Side-chain preferences of a nanobody against a FeoA domain protein

A lone methionine sits on a helix of the target, a FeoA domain protein, within a site that mixes hydrophobic strand residues with several arginines. All structures and binding effects described here are model predictions, and none is an experimental finding.

Target sequence: MSLIENMNARDAENPSAQPTARGPDVPLSGVAPGQEVILTSISGGRQLQHRLTEMGLVRGSRFRVIANAHRGPFIVSVKDTRLALGRGVVHKILVREFPE

Starting nanobody: QVQLQESGGGLVQAGGSLRLSCAASGSISRIDIMGWYRQAPGKQRELLASISRDGGTYYADSVKDRFTISRDNAKNTVYLQINSLKPEDTAVYYCNSILGRLVVDQDGYWGQGTQVTVSS

Modelled complex:
């Protein structure tokens, strides 16, 4: 039992050379275009979380902010697919930024 | 609860222009973003342009020098001016709206589409 718990398949899938996100969790609404992030939490209810999951936006998802211009649409890229996110959704998503 | 109706498509010669319209009706007060997509046969639907409630815009790199999105709040209508058209622009063009609490691909509203065909 304990030997299975000590196995770490994630080391085999994610070599140690991959950069890690650093710093505090921040609202997605404040992330600059071009920045790559990892999703850390969603503060909305079950319905919102389920819908984001179907888009591939779950805890641990890596994606990039494409557009966050003042008063403009919020656009992200998830696995090379561009998605527009509603204003009410964006402030409920927390992310951690990767260093540039 | 939101209905979108596209219009303005058609057959046009290369180098020509069209103005696409998307009229929104129903429970429209909660719309946060309106946008234009296109889909050619056998290809994925592609985001072309979006406009937020506050008037800010986004354009895909492939079209940003040729396409212009705008809106008329009094008519609840969003336009896409498409200039310098190429045969590669041939596709069905779709309008989409997103409510403030929703994500485009699951809880947004879509029109039925309008065909744009660009001949050489």
């Amino acid at each position: 039992m304990s030997l299975i718990e000590n196995m770490n398949a994630r080391d085999a899938e994610n070599p140690s050379a991959q950069p890690t996100a650093r710093g505090p969790d921040v609202p997605l609404s404040g992330v600059a275009p071009g920045q790559e992030v990892i999703l850390t939490s969603i503060s909305g209810g079950r319905q919102l979380q389920h819908r984001l999951t179907e888009m591939g936006l779950v805890r641990g998802s890596r994606f990039r902010v494409i557009a966050n211009a003042h008063r403009g649409p919020f656009i992200v890229s998830v696995k090379d697919t561009r998605l527009a996110l509603g204003r009410g959704v964006v402030h409920k998503i927390l992310v951690r930024e990767f260093p540039e | 609860q939101v209905q979108l109706q596209e219009s303005g498509g058609g057959l046009v010669q290369a180098g020509g222009s069209l103005r696409l319209s998307c009229a929104a009706s129903g429970s429209i007060s909660r719309i946060d973003i309106m946008g234009w997509y296109r889909q050619a046969p056998g290809k994925q639907r592609e985001l072309l342009a979006s406009i937020s409630r506050d008037g800010g815009t986004y354009y895909a790199d492939s079209v940003k020098d040729r396409f212009t999105i705008s809106r008329d709040n009094a008519k609840n209508t969003v336009y896409l001016q498409i200039n310098s058209l190429k045969p590669e622009d041939t596709a069905v063009y779709y309008c989409n709206s997103i409510l403030g609490r929703l994500v485009v691909d699951q809880d947004g509203y879509w029109g039925q589409g309008t065909q744009v065909t660009v001949s050489s």

Numbering is sequential along each chain and follows no antibody scheme. Initially, the binder's CDR2 lies against target Arg71 and Pro73, while CDR3 reaches target Arg51, Met55 and Gly88. Each mutant is made from, and compared with, the best design so far, called the baseline.

The first mutant changes tyrosine 58 to asparagine in CDR2 and arginine 101 to serine in CDR3. The tyrosine covers target Ile66, Ala67, Pro73 and Ile75 and hydrogen-bonds to Arg82; the arginine grazes Lys92. Adding these edits should weaken binding. No reliable pose emerges, perhaps because asparagine cannot cover that hydrophobic patch.

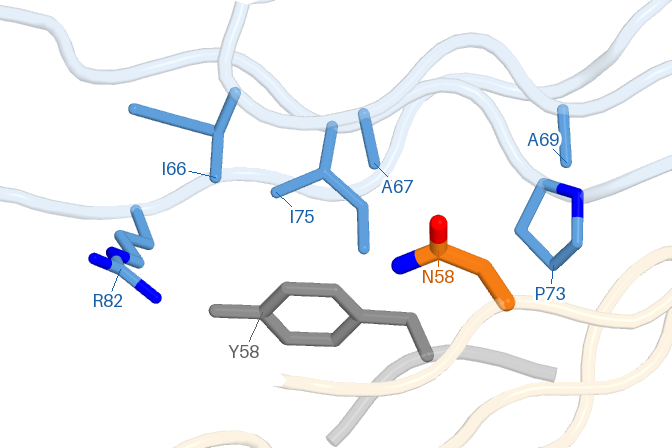
Tyrosine 58 (old, gray) to asparagine (new, orange), with target Ile66, Pro73, Ile75 and Arg82 in blue. These views use one predicted model apiece and draw its polar contacts as dashes; a bond that most other predictions lack is treated as absent in the text.

Next come glycine 56 to glutamate, isoleucine 98 to phenylalanine and leucine 102 to isoleucine. The originals respectively bond to the target's Arg71 backbone, contact Ala84 and brush Val89. Predicted affinity trails the baseline's. Without a dependable pose, crowding by the larger side chains remains a conjecture.

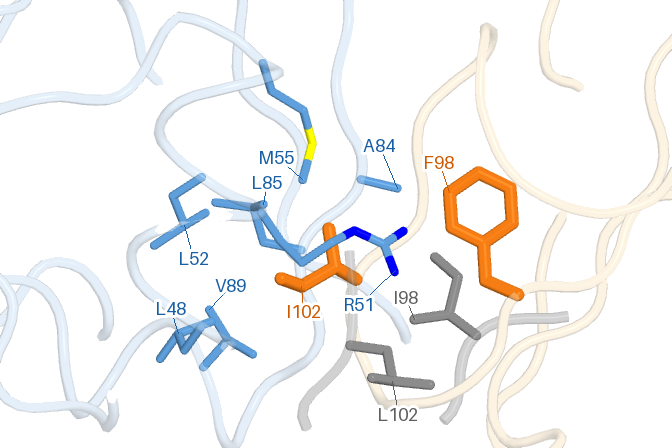
Leucine 102 to isoleucine and isoleucine 98 to phenylalanine, with target Ala84, Leu85 and Val89.

The binder is altered by tyrosine 58 to tryptophan on the hydrophobic patch, leucine 102 to aspartate near target Val89, and glutamine 106 to valine against target Arg51 and Met55. Its modelled grip tightens greatly, making this the baseline. Trp58 keeps most of the patch, Val106 additionally reaches target Leu52 and Val89, and Asp102 has no steady partner. Binder Asp105 gains a salt bridge to target Arg51. Better hydrophobic burial plausibly contributes.

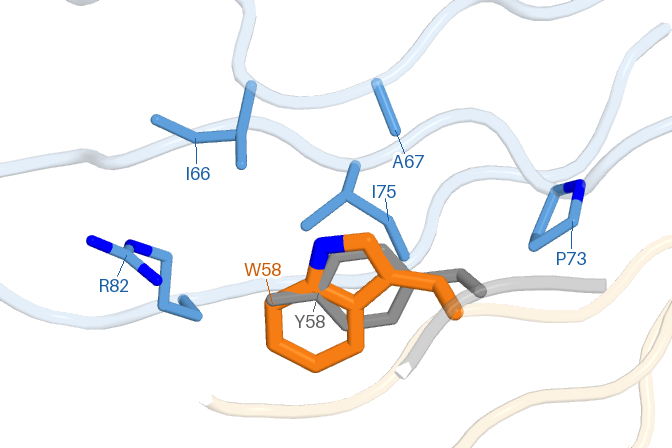
Tyrosine 58 to tryptophan, with target Ile66, Ile75 and Arg82.

In CDR2, serine 50 to methionine, serine 52 to glutamine and aspartate 54 to tyrosine replace residues lining target Arg71 to Pro73. They may render the binder far less potent in predicted binding. No trustworthy pose results, suggesting limited room where the serines sit.

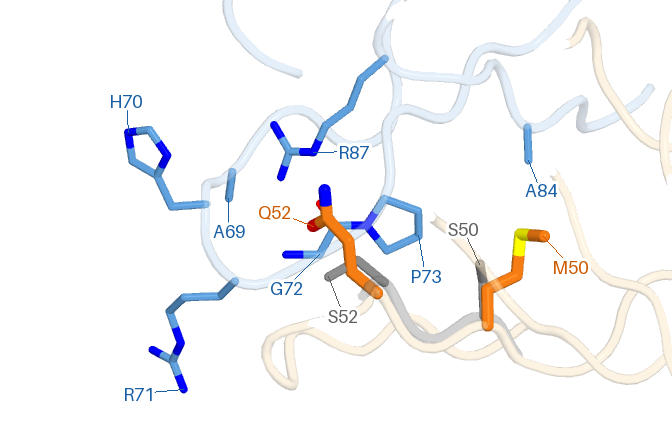
Serine 52 to glutamine and serine 50 to methionine, with target Arg71, Gly72 and Pro73.

Aspartate 54 to glutamine and aspartate 105 to tyrosine remove acids that respectively touch target Arg71 and pair with Arg51. The predicted call is enhanced binding, and both edits are kept. Gln54 retains its contact, while Tyr105 settles on target Met55 and Leu83, where burying a ring may outweigh the lost salt bridge.

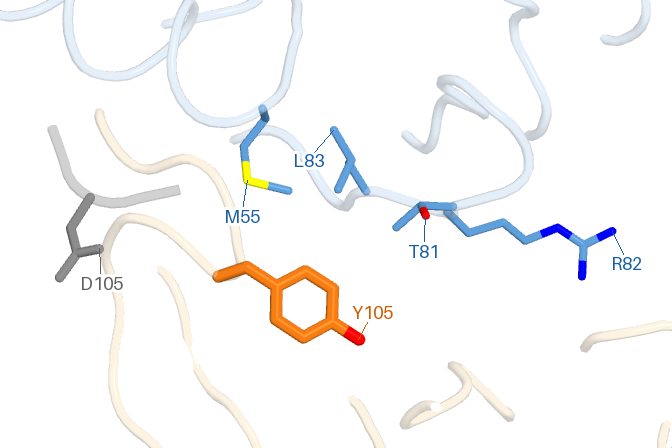
Aspartate 105 to tyrosine, old binder overlaid on the new pose, with target Met55 and Leu83.

Arginine 101 to glutamine and aspartate 107 to serine affect a backbone hydrogen bond and a salt bridge, both to target Arg51. Adding them should make binding much weaker. Both replacements merely skim the target, so losing these polar links is the likely cost.

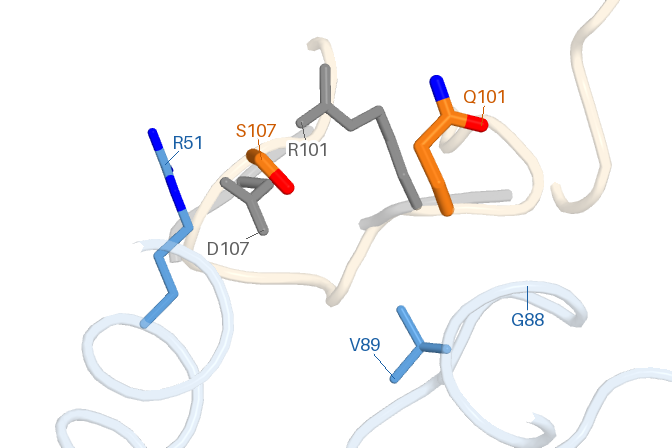
Arginine 101 to glutamine and aspartate 107 to serine, with target Arg51, Gly88 and Val89.

The next mutant combines aspartate 32 to tryptophan in CDR1, glycine 56 to tryptophan and tyrosine 105 to lysine. The first two originals bond to the target backbone at Arg87 and Arg71; the third covers Met55 and Leu83. Computed affinity falls far below the baseline's. Lys105 still reaches the tyrosine's partners, but the pose shifts and both bonds disappear, possibly to accommodate the tryptophans.

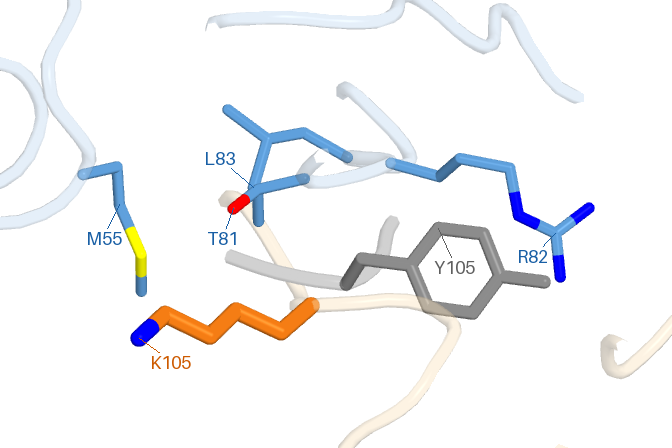
Tyrosine 105 to lysine, old binder overlaid, with target Met55, Thr81 and Leu83.

CDR3 is altered by leucine 99 to glycine and glycine 100 to alanine. The leucine grazes target Gly86, and the glycine hydrogen-bonds to the backbone of Arg87, Gly88 and Val89. The predicted grip tightens, and both edits join the baseline. The contacts are unchanged and do not explain the gain.

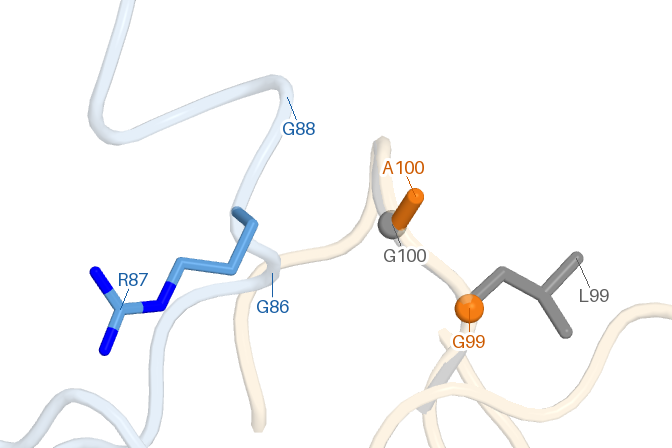
Glycine 100 to alanine and leucine 99 to glycine, with target Gly86, Arg87 and Gly88.

Serine 50 to isoleucine, valine 106 to isoleucine and aspartate 107 to phenylalanine follow. The serine touches target Pro73, the valine meets Arg51, Glu54 and Met55, and the aspartate pairs with Arg51. These edits are expected to leave the binder far less potent. The pose is uncertain; added bulk and lost charge could both matter.

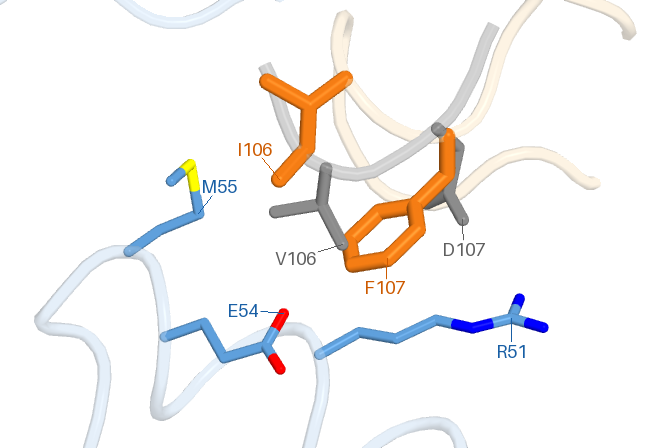
Valine 106 to isoleucine and aspartate 107 to phenylalanine, with target Arg51, Glu54 and Met55.

Another mutant carries threonine 57 to leucine near target Pro73, isoleucine 98 to valine against Ala84 and Leu85, and aspartate 102 to leucine, where the backbone now bonds to target Gly86. The prediction is sharply reduced binding. The binder shifts, Val98 loses target Ala84, and Leu102 moves to Gly88 and Lys92, suggesting that CDR3 is unseated.

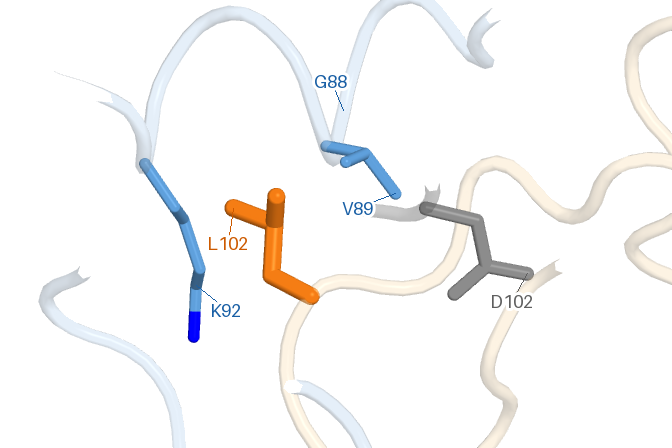
Aspartate 102 to leucine, old binder overlaid, with target Gly88, Val89 and Lys92.

Tryptophan 58 to methionine, isoleucine 98 to histidine and aspartate 102 to methionine alter contacts with the target's Ile75 patch, Ala84 and Leu85, and Gly86, respectively. Adding them should weaken binding greatly. No convincing pose is found, though polar histidine may suit its hydrophobic neighbours poorly.

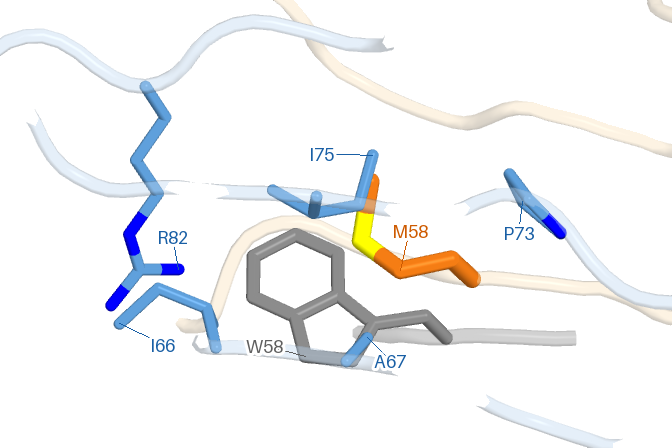
Tryptophan 58 to methionine, with target Ile66, Ile75 and Arg82.

Tryptophan 58 to tyrosine, on that same patch, accompanies alanine 100 to glycine, beside target Gly88, and tyrosine 105 to glycine, over Met55 and Leu83. Predicted affinity trails the baseline's by a wide margin. Tyr58 and Gly100 preserve most contacts, but Gly105 scarcely reaches target Met55, which points to the missing ring.

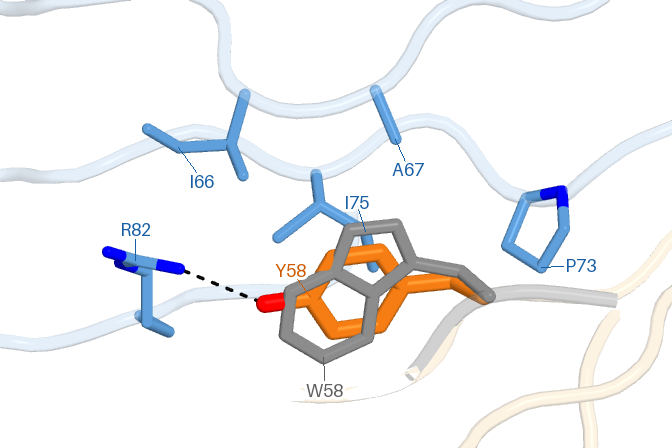
Tryptophan 58 to tyrosine, with target Ile66, Ala67 and Ile75.

The binder again receives tryptophan 58 to tyrosine and alanine 100 to glycine, now with aspartate 102 to glutamate at the backbone link to target Gly86. Its modelled grip is about the same, and the baseline stands. The backbone bonds persist, and Tyr58 hydrogen-bonds to target Arg82. Either ring apparently serves at position 58, further implicating the loss of Tyr105 in the preceding mutant.

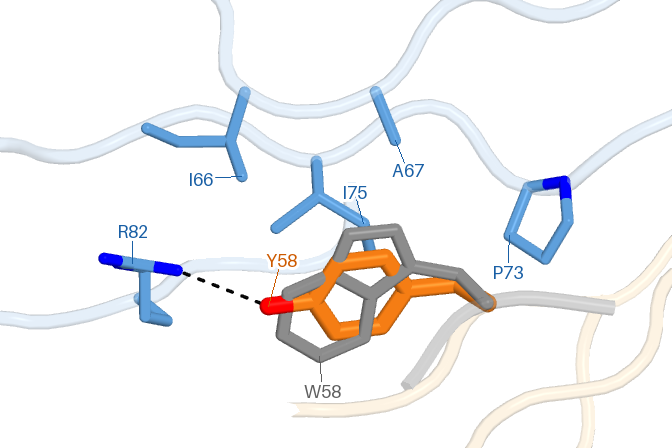
Tryptophan 58 to tyrosine, with target Pro73, Ile75 and Arg82.

Serine 50 to aspartate, arginine 101 to serine and tyrosine 105 to histidine change the respective partners of target Pro73, Arg51, and Met55 with Leu83. By prediction, they render the binder much less potent. His105 keeps both contacts and Asp50 pairs with target Arg71, but the pose moves and CDR1 loses contacts, perhaps the price of that new salt bridge.

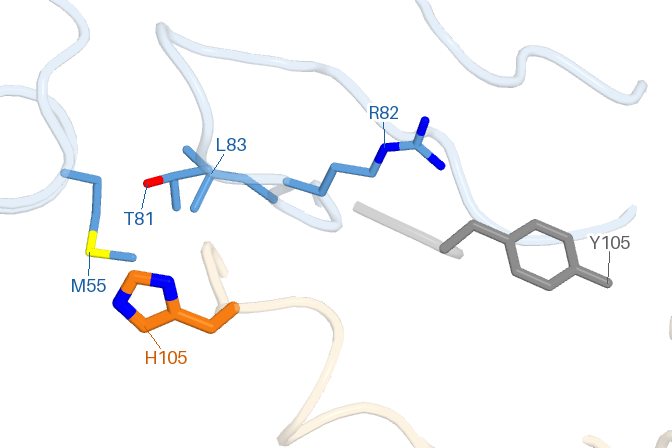
Tyrosine 105 to histidine, old binder overlaid, with target Met55 and Leu83.

Next are isoleucine 33 to alanine, arginine 53 to serine and arginine 101 to glutamate. Ile33 rests on target Pro73 and Ala84, Arg53 lacks a steady partner, and the Arg101 backbone bonds to target Arg51. The predicted call is enhanced binding, and all three are carried forward. Ala33 makes only glancing contact and Ser53 stays free, while Glu101 meets target Gly88 and forms a salt bridge with Lys92. Less positive charge may suit this basic site. In this baseline, binder Val106 and Asp107 lie by the target's Arg82 strand.

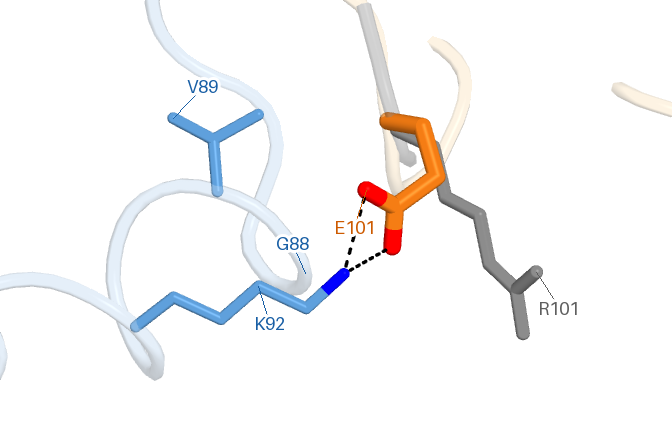
Arginine 101 to glutamate, with target Gly88, Val89 and Lys92.

Aspartate 32 to glutamine and serine 50 to glutamine, at light contacts around target Arg87 and Pro73, join aspartate 107 to asparagine, at a salt bridge with Arg82. Adding them should make binding weaker. Gln32 bonds to the target's Arg87 backbone and Gln50 meets Pro73, but Asn107 loses its hold, which probably outweighs those gains.

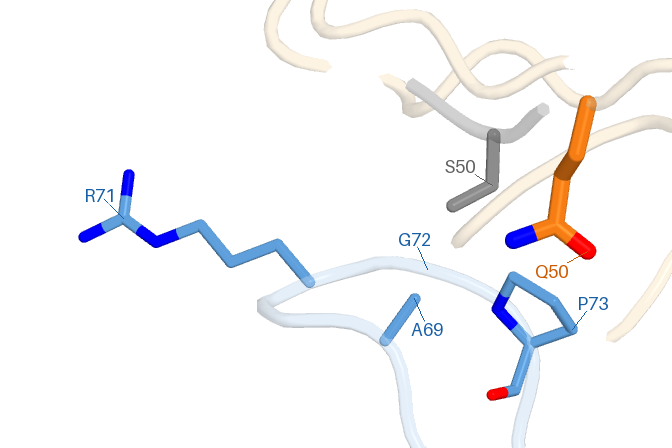
Serine 50 to glutamine, with target Ala69, Gly72 and Pro73.

Alanine 100 to glycine is paired with valine 106 to alanine. Ala100 bonds to target Gly88 and Val89; Val106 nestles among target Ile75, Arg82, Leu83 and Ala84. Computed affinity lies far below the baseline's. The pose shifts, Gly100 loses its bonds and Ala106 disengages. Since glycine 100 is tolerated in an earlier mutant, shortening the valine is the likelier cause.

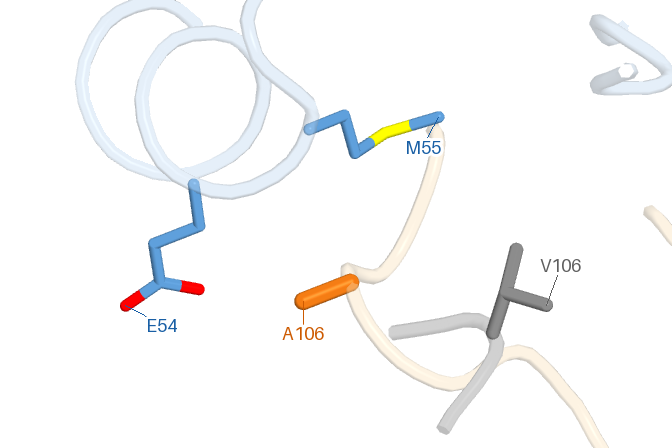
Valine 106 to alanine, old binder overlaid, with target Glu54 and Met55.

The binder is altered by valine 106 to tyrosine and aspartate 107 to serine, replacing two partners of target Arg82. Its predicted grip loosens greatly. Tyr106 lies on target Glu54 and Met55, and Ser107 has no stable contact, so leaving the strand is the probable penalty.

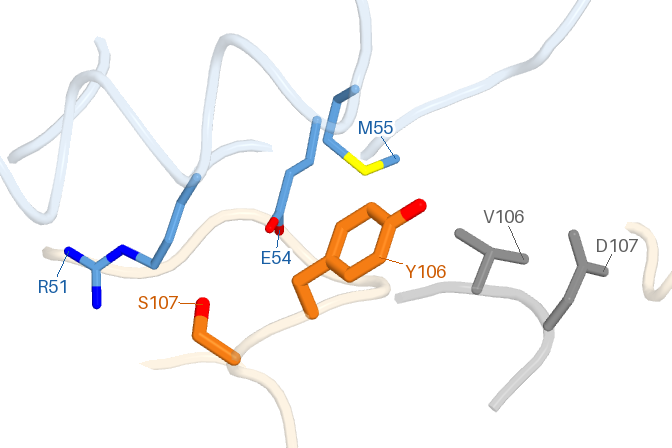
Valine 106 to tyrosine and aspartate 107 to serine, with target Arg51, Glu54 and Met55.

The best design overall is the baseline that introduces Ala33, Ser53 and Glu101, and it is predicted to bind far better than the starting nanobody.

Final sequence: QVQLQESGGGLVQAGGSLRLSCAASGSISRIDAMGWYRQAPGKQRELLASISSQGGTWYADSVKDRFTISRDNAKNTVYLQINSLKPEDTAVYYCNSIGAEDVVYVDGYWGQGTQVTVSS

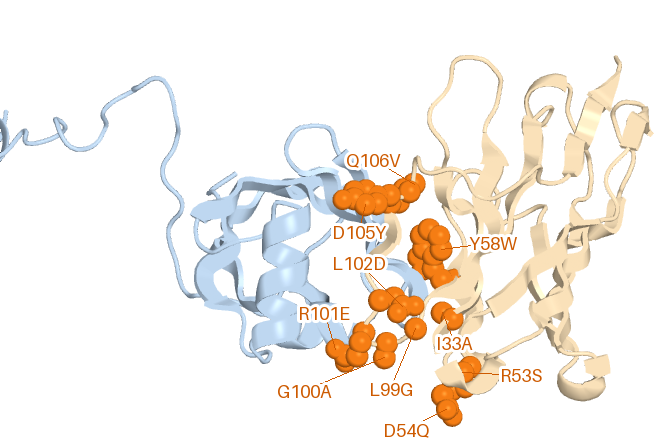
The final complex, with the target pale blue, the binder pale orange and side chains that differ from the start as orange spheres.

The predictions favor an interface carried by CDR3, whose backbone at positions 100, 102, 104 and 106 hydrogen-bonds along the target from Val89 to Arg82. Hydrophobic side chains accompany these bonds: Ile98 on target Ala84 and Leu85, Val103 and aromatic Tyr105 on target Met55 and Leu83, and compact Val106 against target Ile75. Acids at binder positions 101 and 107 complement target Lys92 and Arg82. Outside CDR3, framework Gln44, Arg45 and Leu47 add contacts, and an aromatic residue is favored at 58, although Trp58 ends up against target Ala69.

The predictions disfavor enlarging binder Ser50, Ser52 or Gly56, replacing Ile98, Tyr105 or Val106, and neutralizing Asp107. Because every mutant combines edits, each of these preferences remains an inference.